# Minibinder contacts on a Paenibacillus methyltransferase

A phenylalanine on a target helix, flanked by arginines, marked the site on this class I SAM-dependent methyltransferase from Paenibacillus. The binder had 72 residues, arranged as an N-terminal loop and two linked helices. All structures and binding changes came from a computational model assessing predicted interfaces, and none was measured.

Target sequence: MKKDKIDTISLFNSMNLSNIERFTFDRSIAISQFLLDKGLKRSSVLDLGSSGGVFALTFKIILDAHVTAIDDDRYILIQGETESSSIKMMKNRLKRLNIQGIIPINTSIEEYIGNLPPIPLYDSVLLLNILHHFYTGYGQGSSYGQMDFEETSQLLRKIGAITSKYLFFEINSSVIKDYEQYLTDIMYICNFRKLEYVTRSVATDGSLRAIWCFIK

Starting binder: DFDFDFDDDLRGLLDEDEADELYDAHQEIQREMNEYFDENGFDPFENEESRRALRRFQRRARRALRRILERK

The predicted pose of the binder on its target:
Amino acid sequence: MKKDKIDTISLFNSMNLSNIERFTFDRSIAISQFLLDKGLKRSSVLDLGSSGGVFALTFKIILDAHVTAIDDDRYILIQGETESSSIKMMKNRLKRLNIQGIIPINTSIEEYIGNLPPIPLYDSVLLLNILHHFYTGYGQGSSYGQMDFEETSQLLRKIGAITSKYLFFEINSSVIKDYEQYLTDIMYICNFRKLEYVTRSVATDGSLRAIWCFIK
Amino acid sequence: DFDFDFDDDLRGLLDEDEADELYDAHQEIQREMNEYFDENGFDPFENEESRRALRRFQRRARRALRRILERK
Repeated sequence: MKKDKIDTISLFNSMNLSNIERFTFDRSIAISQFLLDKGLKRSSVLDLGSSGGVFALTFKIILDAHVTAIDDDRYILIQGETESSSIKMMKNRLKRLNIQGIIPINTSIEEYIGNLPPIPLYDSVLLLNILHHFYTGYGQGSSYGQMDFEETSQLLRKIGAITSKYLFFEINSSVIKDYEQYLTDIMYICNFRKLEYVTRSVATDGSLRAIWCFIK
Repeated sequence: DFDFDFDDDLRGLLDEDEADELYDAHQEIQREMNEYFDENGFDPFENEESRRALRRFQRRARRALRRILERK
């Protein structure tokens, strides 16, 4: 049976994204295609650190997913073009596009996850480009708040408990000597059994990123 | 200095034409990176050559952004 390909150019244009958001859009397409290849549609997704909602939008449009999108705007723009709230921008996009089935919530990841029961609640969880702020000493010279190792491990354990099938994780490939340890720690703490590669990309800051999927 | 781990951090620094230029440059680097690792295997856990190749691609990508910023 022949599968239709995603018309990415038409989709990008219909979402009214800025050109710099093409970087995030491309990654969202790669994850959407991975899930399509697994046959997953009409699933529940938790998007941790959703920013302006590019992943949530593509998942809803391509996969008919129900997406909960979490961001507290802790690490937003530092330059003169101010966007004071990513969740506000996302809400405006959803209204303009008349999109249903996405729930944007302006709260911290720690608070949202901490208040959930430790049972399977989401088919997929996105933890992209976030974990290094929590886990591996990203407090070296950083002014942002940091969780200690035990707090980070408890958060990861809860993320594992609420994930039914897939945890998508992004790693900065430039941090090579910690690469295996990151994946090993996540596998152990979150209790996943399989790890599959999704994609490699170049991010806006020139960093090389790899997206992996932990599978129950 | 600020951590550029967030893809959207550059929204206030680049206009739409500059964002397109950066995207095109990074897409070329990404294609070369994917070809390299499709041919040679991607194994950063055990293969120092994979790690060195990643660092070379990283430096090229950072130079592309620097060129755009230096023209401003």

Binder helix 1 lay across target Asn19, Phe23 and the strand around Ser201, while helix 2 covered target Asp205 to Leu208. Each mutant was built from and compared with the reference, the best binder up to that point.

## The N-terminal loop and helix 1

In the D8E, R11Q, A61K mutant, predicted recognition of the target was poorer than in the starting reference. In the binder loop, Asp8 had hydrogen-bonded to target Ser51 and Arg11 had rested on target Ile20 and Met89. Binder Ala61 had sat against target Gly206, where lysine may have lacked room, but the mutant could not be placed reliably.

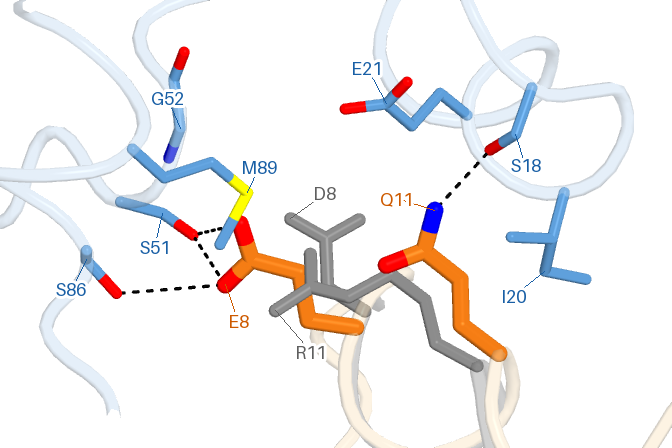
D8E and R11Q near target Ile20, Ser51 and Met89, with old side chains gray, new ones orange and target residues blue. In every panel, a dashed line is a polar contact in that particular model; the text follows the consensus of the predictions, so the two can differ.

The computed binding call for F2L, D7N, D8G, D20Q was a gain, making this the reference. The binder shifted, and its three mutated loop positions lost steady contact, including Asp7's salt bridge to target Arg27. Removing binder Asp8 may have relieved repulsion from target Glu21. On helix 1, Gln20 replaced a salt bridge to target Arg22 with a hydrogen bond.

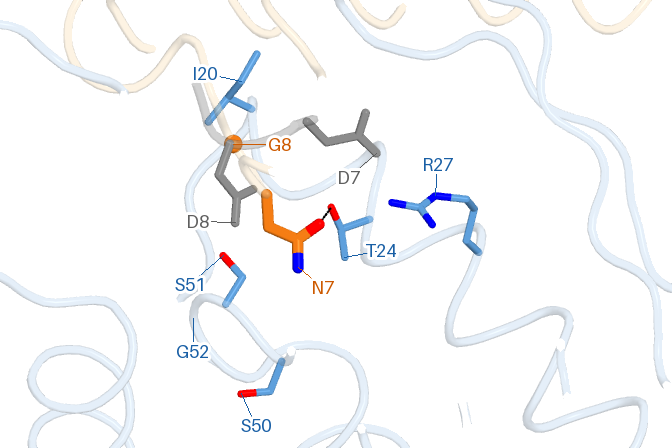
D7N and D8G near target Thr24, Arg27 and Ser51, with the old binder laid onto the new pose.

Taken together, E16D, E32D and F42L appeared to favor predicted binding and were carried forward. The shorter Asp16 on binder helix 1 kept its hydrogen bonds to target Asn19, position 32 stayed out of contact, and Leu42 in the linker gave up packing on target Tyr179, Arg200 and Trp212. The pose shifted and binder Asp1 gained bonds to target Leu128 and Asn129, a possible source of the improvement.

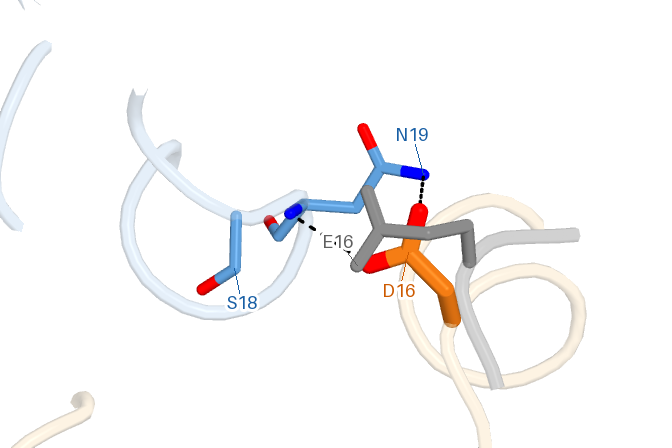
E16D beside target Ser18 and Asn19.

## The pocket around the N-terminus

For F4L, D9L, A19I, P44A, the predicted outcome was a large loss of affinity. Binder Phe4 had nestled among target Phe23, Arg27, Ser201 to Ala203 and Arg209, whereas leucine met only target Ser51. Binder Leu9 could not keep aspartate's hydrogen bond to target Gln79. Contacts at positions 19 and 44 were unchanged, which pointed toward the N-terminal loop.

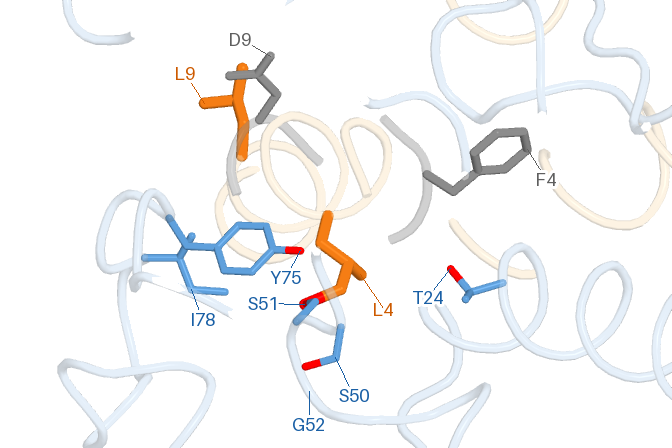
F4L and D9L near target Ser51, Tyr75 and Ile78, with the old binder laid onto the new pose.

Modelled binding by the L2F, G8F, Q20D, Q30E mutant trailed the reference by far. Binder Leu2 had fitted against target Ile130, His133 and Tyr138, but the bulkier phenylalanine found no stable partner, and binder Phe8 only grazed target Tyr75. On helix 1, Asp20 lost target Arg22, while Glu30 moved its hydrogen bond from the backbone of target Arg200 to Val202. The pose shifted, and binder Asp1 let go of target Arg27 and Leu128.

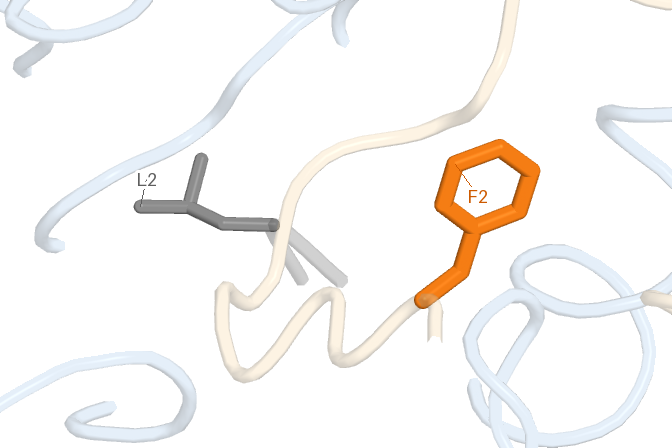
L2F with the old binder laid onto the new pose and no target residue close enough to draw.

The binder with D1L, F4E, A19Y, L65N was predicted to be a far weaker hit than the reference. Binder Asp1 had paired with target Arg27 and hydrogen-bonded to Asn129, which a leucine side chain cannot do, and glutamate removed the Phe4 ring. Tyrosine added bulk where binder Ala19 had met target Asn19 and Ile20, while binder Leu65 had hardly reached the target. No dependable pose emerged to separate these effects.

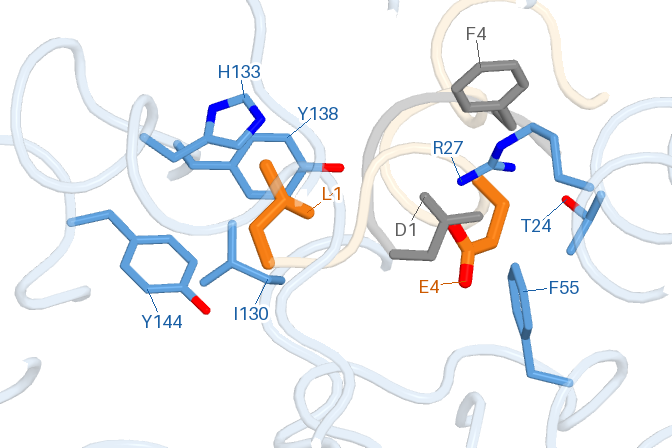
D1L and F4E laid onto the earlier pose, near target Arg27, Phe55 and Ile130.

With L2M, R11N and F57W, computed recognition fell below that of the reference. Binder Met2 kept target Ile130 and gained Gly49 and Leu128, but lost His133 and Tyr138. Binder Asn11 could not maintain arginine's salt bridge to target Glu81, and Trp57 on helix 2 made no lasting contact. Binder Asp3 also lost hydrogen bonds to target His132 and His133, suggesting a less favorable loop arrangement.

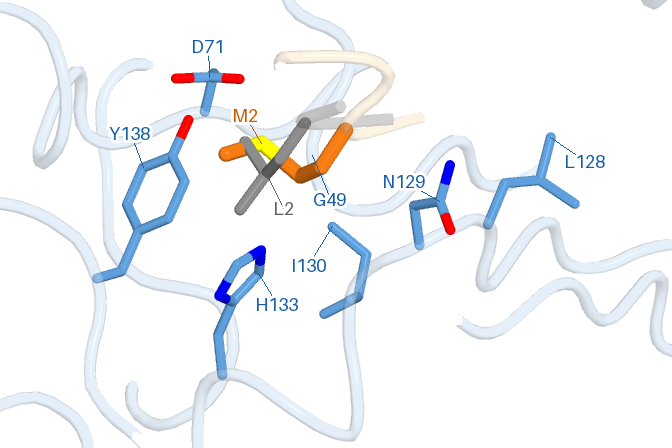
L2M among target Gly49, Leu128, Ile130, His133 and Tyr138.

The predicted call for D1S, G8M, A19N was a large loss. Serine removed the charge that had paired binder Asp1 with target Arg27. The other mutations enlarged small binder residues beside target Tyr75 and Asn19. Lost charge or crowding could have been responsible, as the mutant had no trustworthy placement.

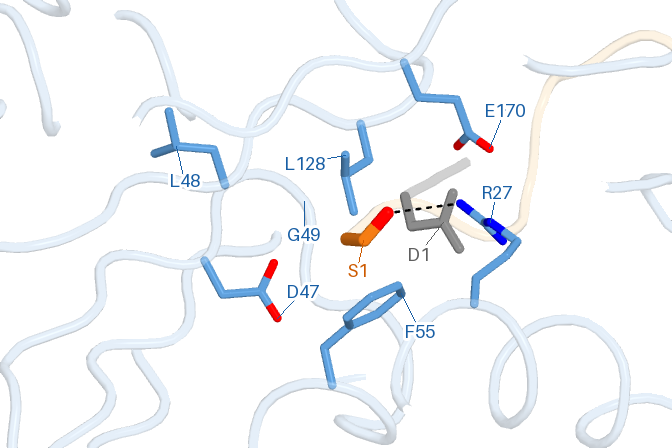
D1S near target Arg27, Gly49, Phe55 and Leu128.

## Helix 1 and its flanking loops

As a set, Q20V, N34E and F45Y appeared to disfavor modelled binding. Binder Val20 still touched target Asn19 but could not hydrogen-bond to it or to Arg22, and neighboring binder Asp16 lost bonds to Asn19 too. Binder Glu34 did not engage target Arg200 despite its opposite charge. In the linker, Tyr45 kept target Tyr179 and Ala210 and added Trp212, evidently not enough to compensate.

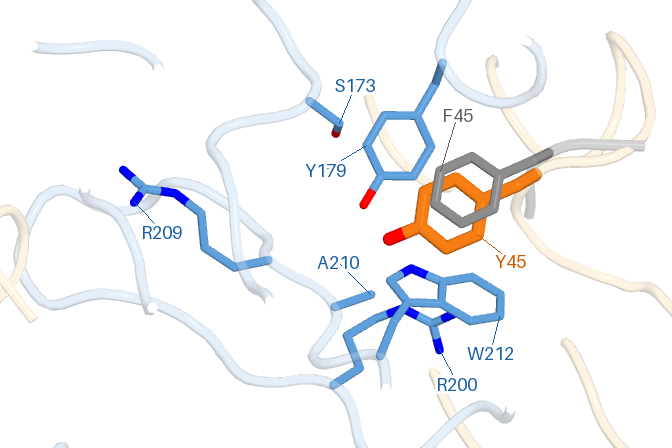
F45Y near target Tyr179, Ala210 and Trp212.

D3I, F4Y and F6Y brought a predicted loss of affinity. Binder Ile3 gave up the salt bridge to target Arg209 and hydrogen bonds to His132 and His133, settling on Tyr75 and Ile78. Binder Tyr4 left the phenylalanine's pocket for target Asp205, and binder Tyr6 moved from target Tyr75 to bond with Asp72 and Arg74. The shifted pose also broke binder Asp1's link to target Arg27, so the new bonds seemed a poor exchange.

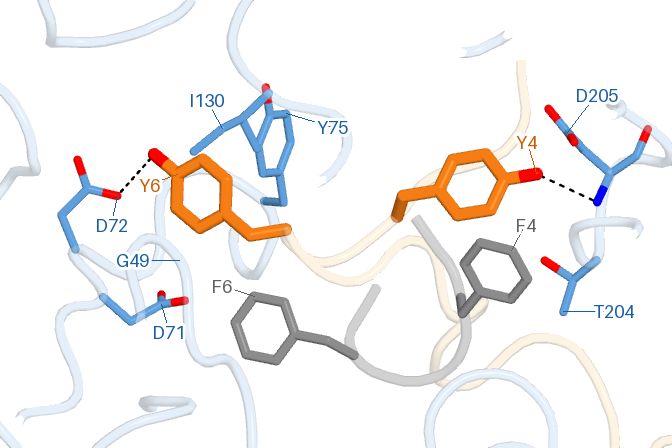
F6Y and F4Y near target Asp72, Tyr75 and Asp205, with the old binder laid onto the new pose.

Computed binding by the Y23R, Q27E, Q58H mutant lagged far behind the reference. Binder Tyr23 had lain on target Arg22 and Phe23 and hydrogen-bonded to Asp26. Arginine removed that ring and risked repulsion from Arg22, while binder Glu27 put an acid near target Asp26. On helix 2, Gln58 had rested on target Gly206 and Ser207. Without a credible pose, these explanations stayed tentative.

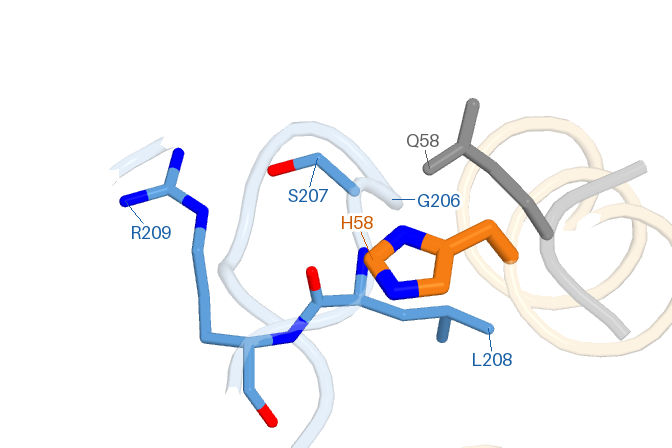
Q58H laid onto the earlier pose, beside target Gly206 to Arg209.

The binder carrying L2F, Q20D, H26N, R67E was a much weaker predicted hit. Binder Phe2 again missed the target Ile130 patch, and binder Asp20 again lost target Arg22. On helix 1, Asn26 kept target Phe23 and bonded to the Ala203 backbone, while position 67 remained clear of the target. L2F and Q20D had now failed together twice, leaving their separate shares unknown.

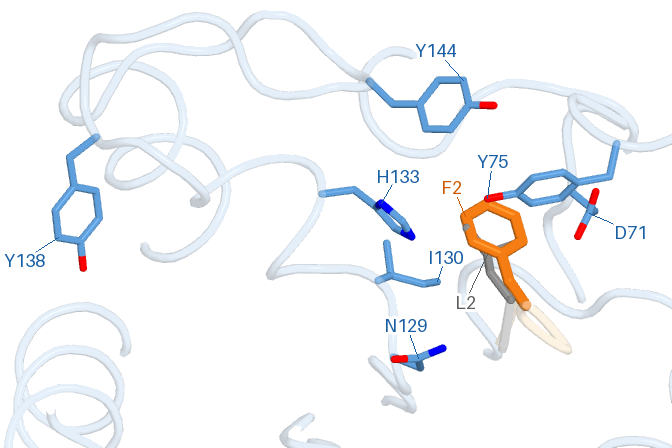
L2F near target Tyr75, Ile130, His133 and Tyr138.

## The linker and helix 2

In the R11E, E46T, L54A, N65-bearing mutant (L65N), predicted recognition improved, and it became the reference. Binder Glu11 left target Glu81 for Ile20, Thr46 in the linker reached target Tyr179 and Glu180, and binder Ala54 largely withdrew from target Leu208. Binder Asn65 hydrogen-bonded to the target Thr204 backbone, which leucine had only brushed. In the shifted pose, binder Asp38 paired with target Arg200, and these gains apparently outweighed binder Asp1's lost contacts with target Arg27 and Leu128.

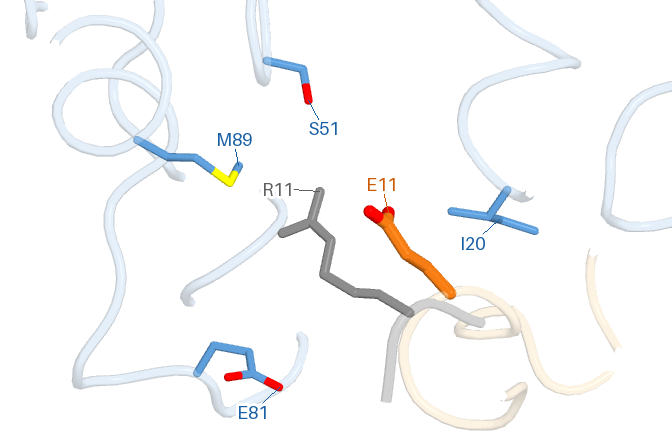
R11E near target Ile20, Glu81 and Met89.

The modelled call for Y23R, Q30L, A61M, N65H was a large loss. Besides replacing binder Tyr23 again, the mutant removed the amides through which binder Gln30 and Asn65 had bonded to the backbone of target Val202 and Thr204. Methionine also added bulk against target Gly206. The complex could not be modelled with confidence, so the cause remained open.

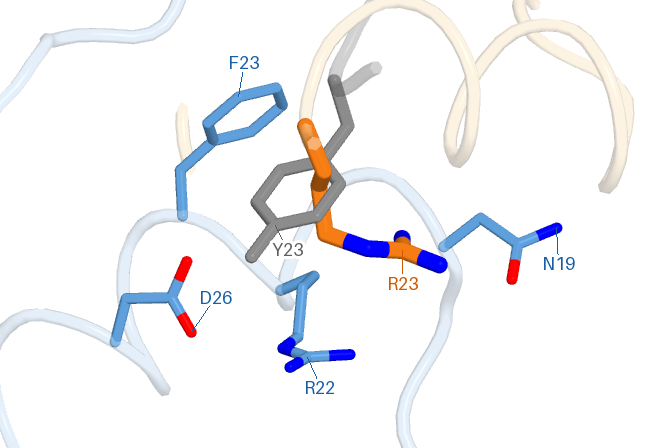
Y23R near target Arg22, Phe23 and Asp26.

In combination, D15S, S50G and A64V appeared to favor predicted binding and were kept. Neither the loop position nor the two on helix 2 held a target contact before or after. Binder Asp1 regained target Arg27, Leu128 and Asn129, but the contacts did not explain how these distant mutations brought that about.

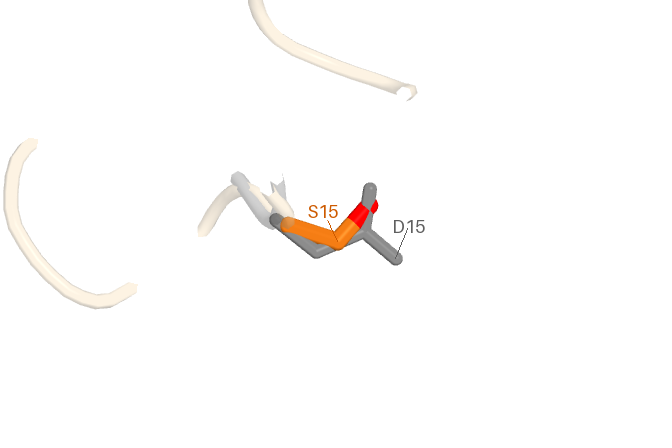
D15S, with no target residue close enough to draw.

## The whole interface

That mutant was the best overall, with a confidently modelled interface and far better predicted binding than the start.

Final binder: DLDFDFNGDLEGLLSDDEAQELYDAHQEIQRDMNEYFDENGLDPFTNEEGRRAARRFQRRARRVNRRILERK

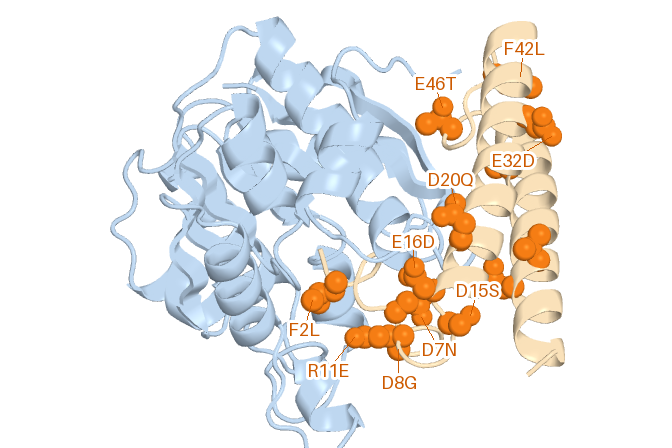
The final complex, with the target pale blue, the binder pale orange and side chains that differ from the start as orange spheres.

Because mutations came in groups, the preferences were inferred. In the binder's N-terminal loop, the predictions favored Asp1 and Asp3 facing target Arg27 and Arg209, with Leu2 against target Ile130 and Tyr138. Mutants that replaced Phe4 all fared worse, although it held no steady contact in the final pose.

On helix 1, they favored polar Asp16 and Gln20 at target Asn19 and Arg22, the rings of Tyr23 and His26 on target Phe23, and acidic Asp38 at target Arg200. Binder Phe45 supplied aromatic packing on target Tyr179, and the amides of binder Gln30, Gln58 and Asn65 suited the exposed backbone from target Val202 to Leu208.

The predictions argued against combinations that removed the N-terminal acids, swapped binder Leu2 or Gln20, put arginine at binder position 23, or enlarged binder Ala19 or Ala61.